# Side-chain swaps in a minibinder against a DUF3775 protein

The target is a DUF3775 domain-containing protein from Rhodobacterales, or possibly one domain of it.

Target sequence: MTELAIPPHALRRMIEQLRTLSVADTPSEDAGHDMRRGELQAEIEALDRDQQHELVALLWLGRGDFTDDEWEDAVALARERHVGPCFDYVMSHPMAADELAAGLEEIGHDDVLSDVSR

Starting binder sequence: GRERKRRLAEEFYGRMADIRRASTRRIKEDAARRFPVGSEEYKDAVRSGMRAVSDELSRRVLAFMAWYREQP

The predicted pose of the binder on its target:
């Protein structure tokens, strides 16, 4: 089982926040949407560099850019590439919540998802 | 209403996740029939198929969002 530096509860919360943002009615909630977006940004920015690299690698696994036995390669690439601000990168993916969840399933961390998939 | 609109989006994203899960299963099964699991050929086949699924789902999400913005 692959050990993650990101705490499981933080991953679950971030996935839930991403799902909430993806279904929000953007034009109708200037303050509420901004607040939820800011909360997710703060959560991601509280991650250290290694944790942010893991988040990006999970996204790539869920997208299919890497297979499950290529986890270390994905993390190493995330470290080398420096995709810019992690929050902006994650938000540029319209299916980010699903892709993170799929990445966790690929590396055998389905237990993190037991409540998130609802 | 906002609640109805939100429910439509939740159902749509749920369908996309279900499609990804089913497609991933099918892709891996097809690759395993053609190549030894763990071989480079197997990994290439899975990677190619999953990338195609992710691209298709992203296109569907963009189309859905365009429609979704127009809903009352």
């Amino acid at each position: 089982m692959t050990e993650l530096a990101i705490p499981p509860h933080a991953l679950r919360r971030m996935i839930e926040q991403l799902r909430t943002l993806s279904v929000a009615d953007t034009p109708s909630e200037d303050a509420g949407h901004d607040m939820r977006r800011g909360e997710l940004q703060a959560e991601i920015e509280a991650l250290d560099r290694d944790q942010q690299h893991e988040l990006v690698a999970l996204l790539w696994l869920g997208r299919g850019d890497f297979t499950d036995d290529e986890w270390e390669d994905a993390v190493a690439l995330a470290r080398e590439r420096h995709v810019g601000p992690c929050f902006d990168y994650v938000m540029s993916h319209p299916m980010a919540a699903d892709e993170l969840a799929a990445g966790l399933e690929e590396i055998g961390h389905d237990d993190v998802l037991s409540d998130v998939s609802r | 209403g906002r609640e109805r609109k939100r429910r439509l989006a939740e159902e749509f994203y749920g369908r996309m996740a279900d499609i990804r899960r089913a497609s991933t299963r099918r892709i891996k099964e097809d690759a395993a029939r053609r190549f030894p699991v763990g071989s480079e050929e197997y990994k290439d086949a899975v990677r190619s198929g999953m990338r195609a699924v992710s691209d298709e789902l992203s296109r569907r999400v963009l189309a859905f969002m365009a429609w979704y913005r127009e809903q009352p």

All structures here are computed, and every verdict on binding comes from a prediction for the interface, not a measurement.

## Around target Met95 and Asp98

With asparagine in place of Ser58, on the binder's second helix, the target is predicted to be bound about as well as by the starting design. The serine only grazes target Pro94, whereas the longer asparagine rests against target Met95. The added contact brings no evident gain, so the starting design remains the current lead.

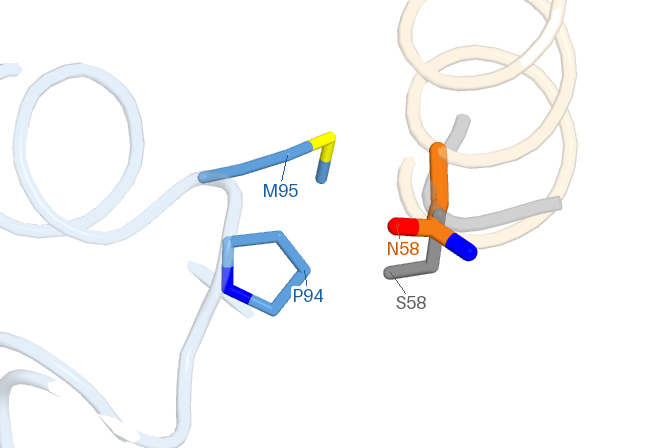
Asparagine in place of binder Ser58 near target Pro94 and Met95, with the old side chain gray, the new one orange and target residues blue. Throughout, dashed lines are the polar contacts of just the one model drawn; a bond that most other predictions lack is treated as absent in the text.

For tyrosine in place of Met16, on the first helix, the computed outcome is strongly negative for binding. The binder's methionine lies against target Met95, pairing two flexible, nonpolar side chains. The variant yields no reliable pose, but a rigid aromatic ring plausibly fits this space less well.

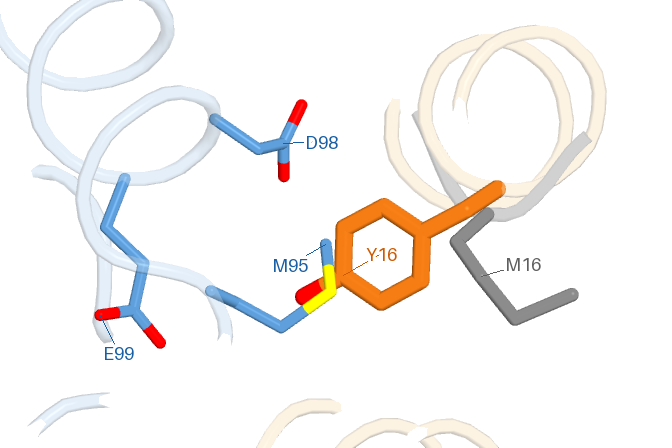
Tyrosine in place of binder Met16, laid onto the earlier pose, with target Met95, Asp98 and Glu99.

Taken together, alanine in place of Arg20 and isoleucine in place of Val46 appear to disfavor predicted binding greatly. Binder Arg20 forms salt bridges with target Asp98 and Glu99, packs against Asp98 and hydrogen-bonds to the backbone of Gly62. Val46, on the second helix, rests on target Thr67. Alanine can supply none of the arginine's polar bonds, making it the likelier cause, although the swaps are not separated and the complex cannot be modelled with confidence.

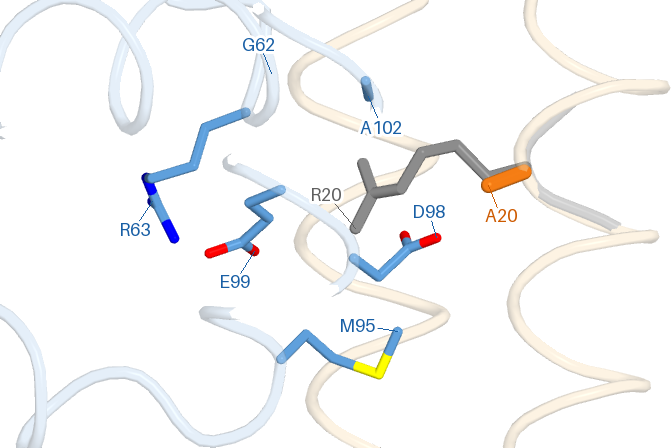
Alanine in place of binder Arg20, laid onto the earlier pose, with target Gly62, Arg63, Met95, Asp98, Glu99 and Ala102.

## The first helix and its partners

The variant with phenylalanine in place of Tyr13 looks like a step backward in the prediction. This first-helix tyrosine sits against target Ser22, Val23 and Met95. Phenylalanine keeps the ring and drops only the hydroxyl, yet its pose is uncertain. The hydroxyl therefore seems to matter, though no hydrogen bond to the target explains why.

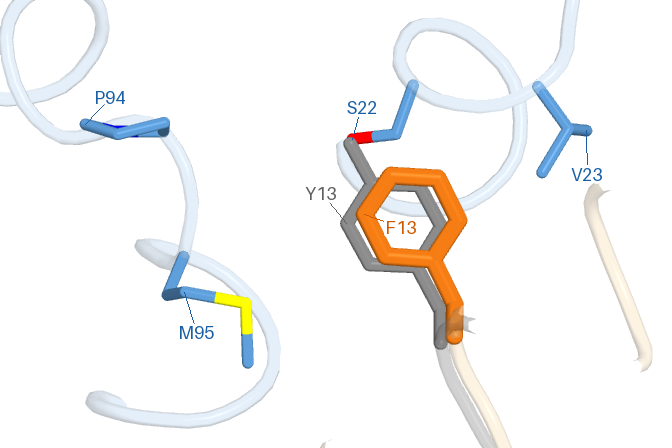
Phenylalanine in place of binder Tyr13, with target Ser22, Val23, Pro94 and Met95.

With serine in place of Tyr13, the target is expected to be bound far worse than by the current lead. Serine has a hydroxyl but is presumably too short to span target Ser22, Val23 and Met95, and no dependable pose emerges. Together with the phenylalanine result, this suggests that the position needs both the ring and its polar tip.

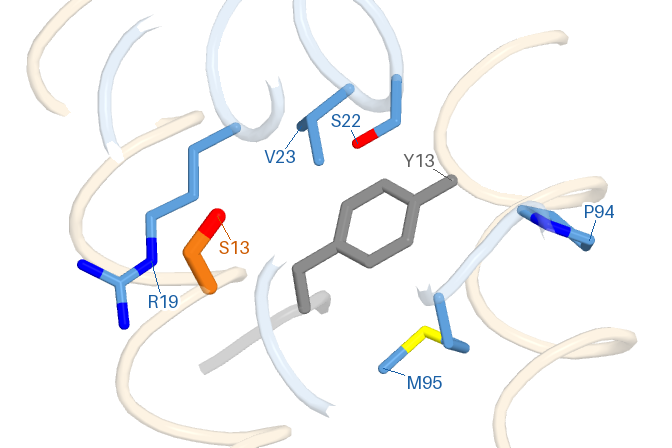
Serine in place of binder Tyr13, with target Arg19, Ser22, Val23, Pro94 and Met95.

Computed against the current lead, glutamine in place of Lys28 with leucine in place of Met65 is sharply negative for binding. Binder Lys28 pairs with target Glu106, while Met65, late in the second helix, just brushes target Ser22. Neutral glutamine cannot keep the salt bridge, but with two swaps and no trustworthy pose, the blame cannot be assigned.

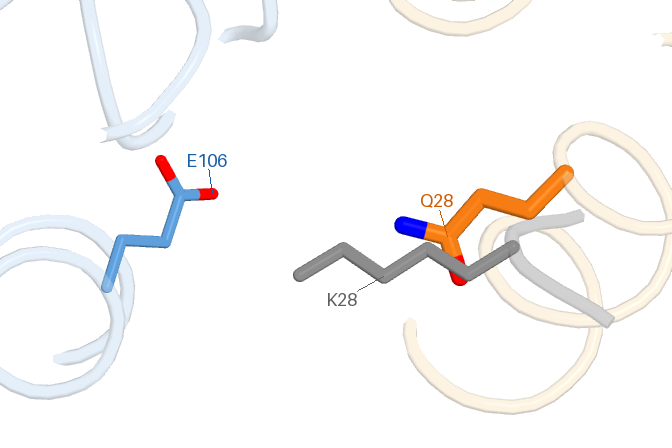
Glutamine in place of binder Lys28, with target Glu106.

As a pair, aspartate in place of Glu10 and lysine in place of Arg20 appear to disfavor modelled binding. Binder Glu10 hardly reaches target Val23. Lysine preserves the charge at position 20 but lacks arginine's broad guanidinium group, which can engage target Gly62, Asp98 and Glu99 at once. Charge alone may be insufficient, although the pose is unresolved and the aspartate could contribute.

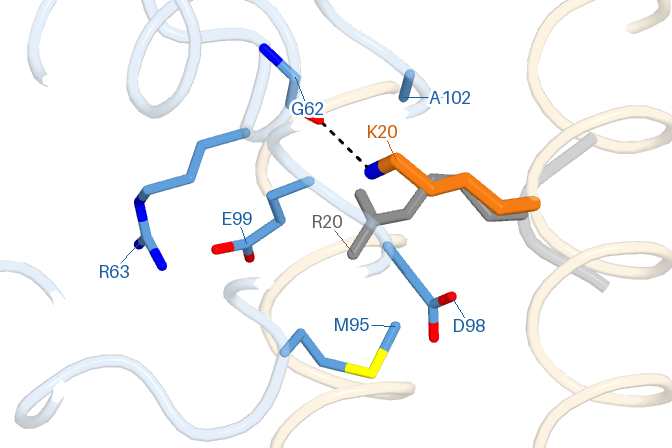
Lysine in place of binder Arg20, with target Gly62, Arg63, Met95, Asp98, Glu99 and Ala102.

## The second helix along the target's loops

The variant with valine in place of Ala45 looks like an improvement in the prediction and becomes the current lead. Neither side chain makes lasting contact with the target. Elsewhere, binder Arg51 gains a hydrogen bond to the backbone of target Asp65, and binder Leu62 settles against target Pro94. The valine may subtly adjust how the helix sits, but its own contacts offer no explanation.

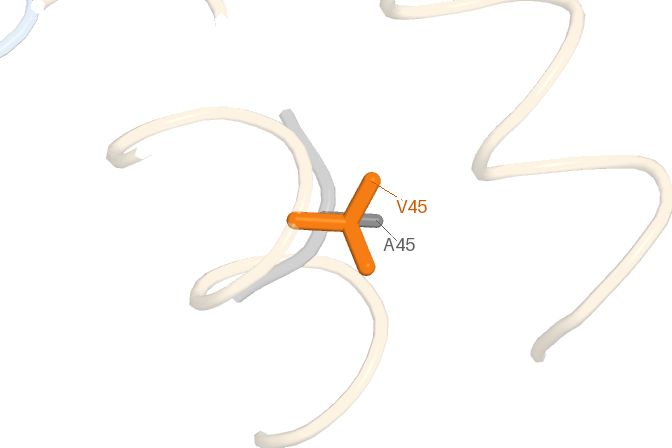
Valine in place of binder Ala45, with no target residue close enough to be drawn.

With histidine in place of Glu10 and alanine in place of Ser54, predicted binding is far weaker than for the current lead. The histidine gives up a faint contact with target Val23. Alanine still packs against target Arg63 but cannot make the serine's hydrogen bond to its backbone. Binder Arg20 also loses its bonds to target Gly62 and Glu99, binder Lys5 parts from target Asp25, and binder Arg51 comes near the like charge of target Arg63. The serine may help hold the helices in register, though it is not tested alone.

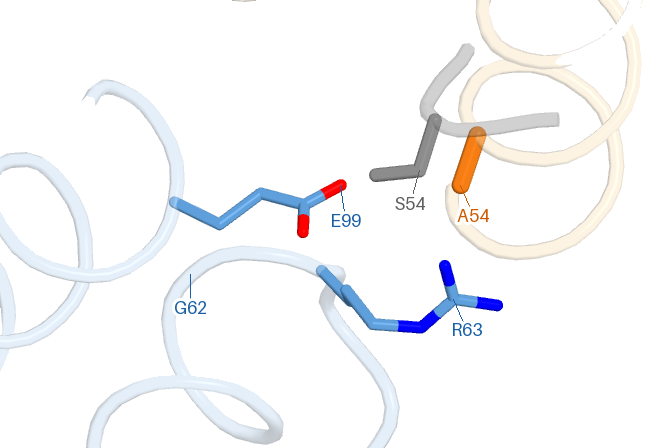
Alanine in place of binder Ser54, with target Gly62, Arg63 and Glu99.

For glutamine in place of Lys43 with phenylalanine in place of Ser58, the computed outcome is heavily negative for binding. Binder Lys43 lies on target Thr67 and pairs with Asp69, while Ser58 skims target Pro94, Met95 and Glu99. The variant has no convincing pose, and either the lost charge or crowding by the ring could be responsible.

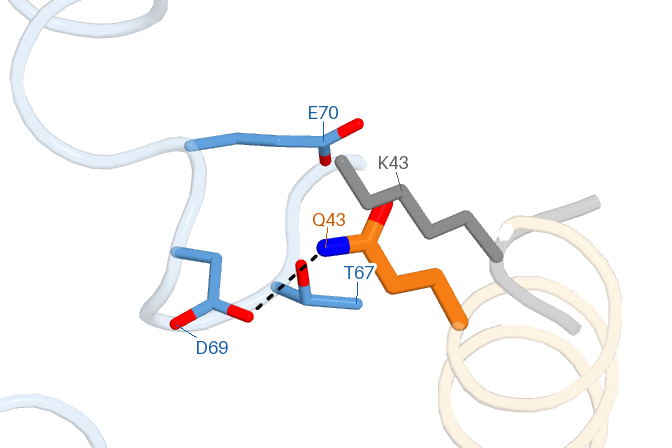
Glutamine in place of binder Lys43, with target Thr67, Asp69 and Glu70.

Taken on its own, methionine in place of Ser58 appears neutral for predicted binding and is not kept. It packs against target Pro94 and Met95, and binder Lys28 gains a salt bridge to target Asp68. However, binder Arg20, Lys43 and Arg51 lose bonds to target Glu99, Asp69 and the Asp65 backbone, respectively. Gains and losses may cancel, and as with asparagine, more contact here brings no net benefit.

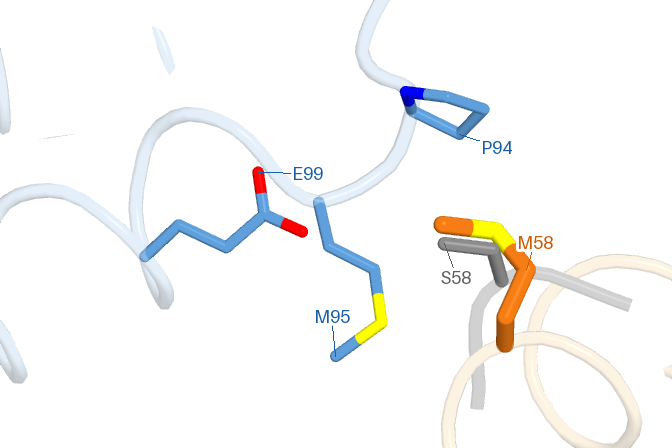
Methionine in place of binder Ser58, with target Pro94, Met95 and Glu99.

## The Ser22–Asp25 stretch and the acidic patch

The variant with asparagine in place of Tyr13 and isoleucine in place of Met65 looks like a long step backward in the prediction. Asparagine trades the ring's packing on target Ser22 and Val23 for a hydrogen bond to the backbone of target Arg19, while position 65 remains marginal. Binder Phe64 now meets target Val23, but binder Lys5, Arg51 and Tyr68 lose polar bonds to the target. The swaps are not separated, yet the result agrees with the earlier losses at Tyr13.

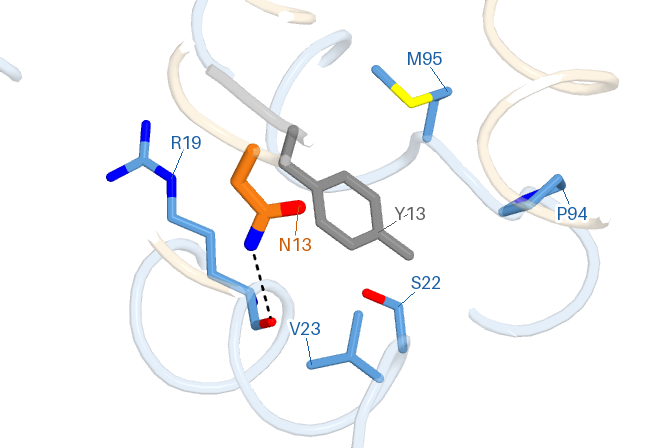
Asparagine in place of binder Tyr13, with target Arg19, Ser22, Val23, Pro94 and Met95.

With asparagine in place of Arg20, the target is predicted to be bound far worse than by the current lead. No reliable pose is found, but this swap isolates the position. A short, neutral amide cannot form salt bridges with target Asp98 and Glu99, which supports the inference that the arginine anchors the interface.

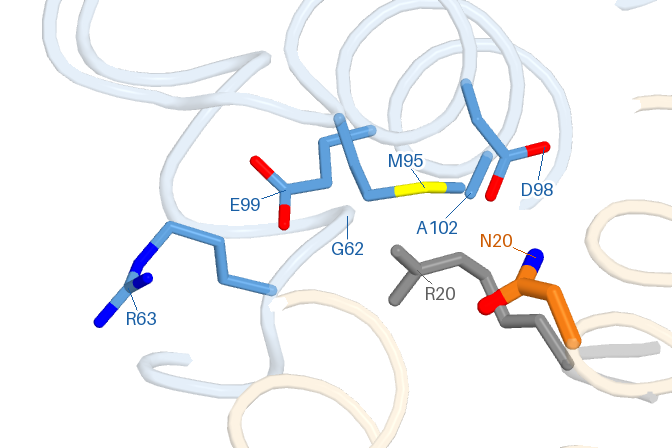
Asparagine in place of binder Arg20, laid onto the earlier pose, with target Gly62, Arg63, Met95, Asp98, Glu99 and Ala102.

Computed against the current lead, lysine in place of Arg21 with arginine in place of Tyr68 is strongly positive for binding, and both swaps are carried forward. At binder position 21, the salt bridge to target Glu105 fades to a glancing contact. Near the end of the second helix, the tyrosine's hydrogen bond to the backbone of target Val23 gives way to arginine bonds with the backbones of Ser22 and Ala24. Arginine's several donors suit exposed carbonyls, making it the more plausible source of the gain, though neither swap is tested alone.

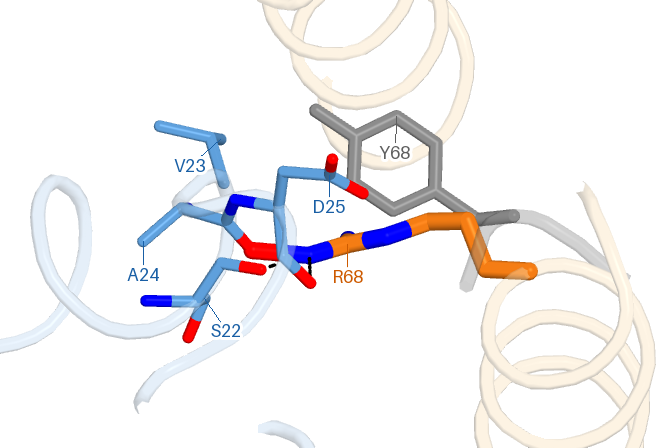
Arginine in place of binder Tyr68, with target Ser22, Val23, Ala24 and Asp25.

Taken together, tyrosine in place of Arg20 and histidine in place of Lys28 appear to disfavor predicted binding severely. Tyrosine keeps the hydrogen bond to target Gly62 and packs against Met95, Asp98, Glu99 and Ala102, but forms no salt bridges. Histidine scarcely reaches target Glu106. Binder Arg2 and Ser54 gain contacts, while Met16, Val46 and Arg47 lose packing. Broader contact at position 20 apparently cannot offset removing two positive charges from beside this acidic surface.

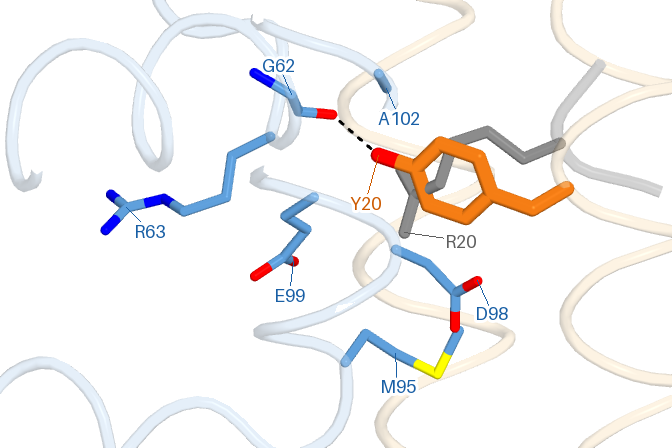
Tyrosine in place of binder Arg20, with target Gly62, Arg63, Met95, Asp98, Glu99 and Ala102.

The variant with serine in place of Arg20 and aspartate in place of Val46 looks like a major setback in the prediction. Serine lacks the arginine's reach and charge, and aspartate puts a carboxylate where valine rests on target Thr67, near other acidic residues. The pose is undetermined, and since replacing Arg20 alone can be this costly, little can be concluded about position 46.

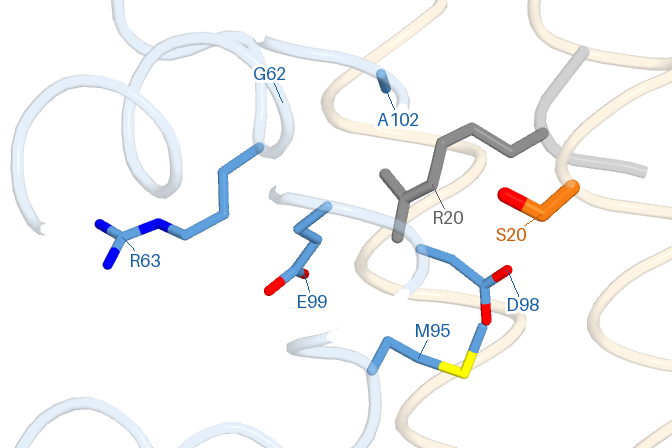
Serine in place of binder Arg20, with target Gly62, Arg63, Met95, Asp98, Glu99 and Ala102.

With glutamate in place of Arg6, early in the first helix, the target is expected to be bound about as well as by the current lead, which stays unchanged. Both side chains lie against target Val23, and glutamate adds contact with Ala24 and a hydrogen bond to the backbone of Asp25. Tolerance of a charge reversal suggests that this position contributes mainly through the nonpolar stem of its side chain.

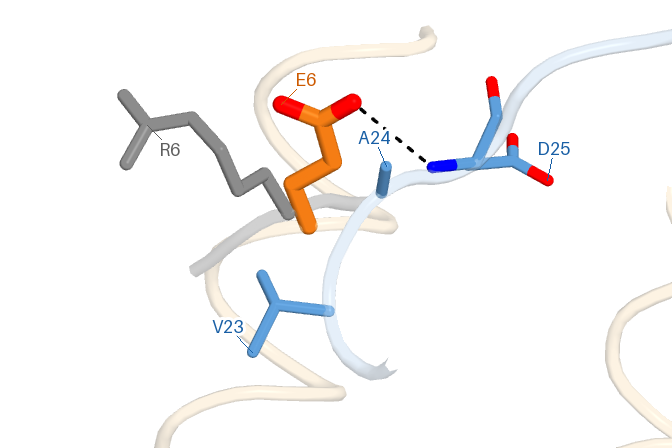
Glutamate in place of binder Arg6, with target Val23, Ala24 and Asp25.

For arginine in place of both Met50 and Met65, the computed outcome is positive for binding, and the variant becomes the current lead. Binder Arg50 retains the methionine's packing on target Gly64, adds hydrogen bonds to the backbones of Leu61 and Gly62, and forms a salt bridge with Glu106. Binder Arg65 rests on target Pro94 and bonds to its backbone, where methionine had no persistent contact. Both seem to supply donors to available oxygen atoms, and their shares of the gain are unknown.

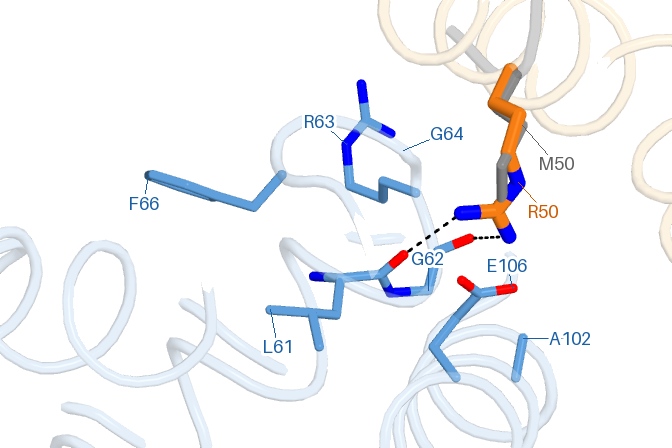
Arginine in place of binder Met50, with target Leu61, Gly62, Arg63, Gly64, Phe66, Ala102 and Glu106.

## The interface as a whole

The best design is this last variant, which carries Lys21, Val45, Arg50, Arg65 and Arg68. It is predicted to bind far better than the starting design, with a confidently modelled interface. In this model, binder Lys21 does pair with target Glu105, and binder Arg68 bonds to the backbone of target Val23 and pairs with Asp25, so the finer contacts vary between models.

Final binder sequence: GRERKRRLAEEFYGRMADIRKASTRRIKEDAARRFPVGSEEYKDVVRSGRRAVSDELSRRVLAFRAWRREQP

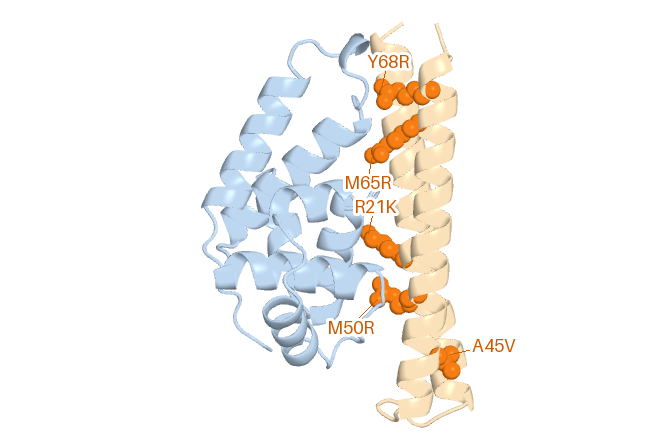
The whole final complex, with the target pale blue, the binder pale orange and the side chains that differ from the start as orange spheres.

The predictions favor a binder that meets this acidic target with long, positively charged side chains. Arg20, joining target Gly62, Asp98 and Glu99, has the strongest support, since every variant lacking it fares worse. Arginines at binder positions 50, 65 and 68 also appear well suited, each reaching the target's backbone, although all arrive in paired swaps. Lys28, Lys43 and Ser54 seem worth keeping on less direct evidence.

Alongside these polar contacts, the predictions favor Tyr13 against target Ser22 and Val23, flexible Met16 against target Met95, and valine at position 45, away from the target. Position 6 accepts either arginine or glutamate, and position 58 accepts asparagine or methionine without gain. The changes to avoid are shortening or neutralizing Arg20, removing the ring or hydroxyl of Tyr13, and placing a bulky tyrosine at position 16.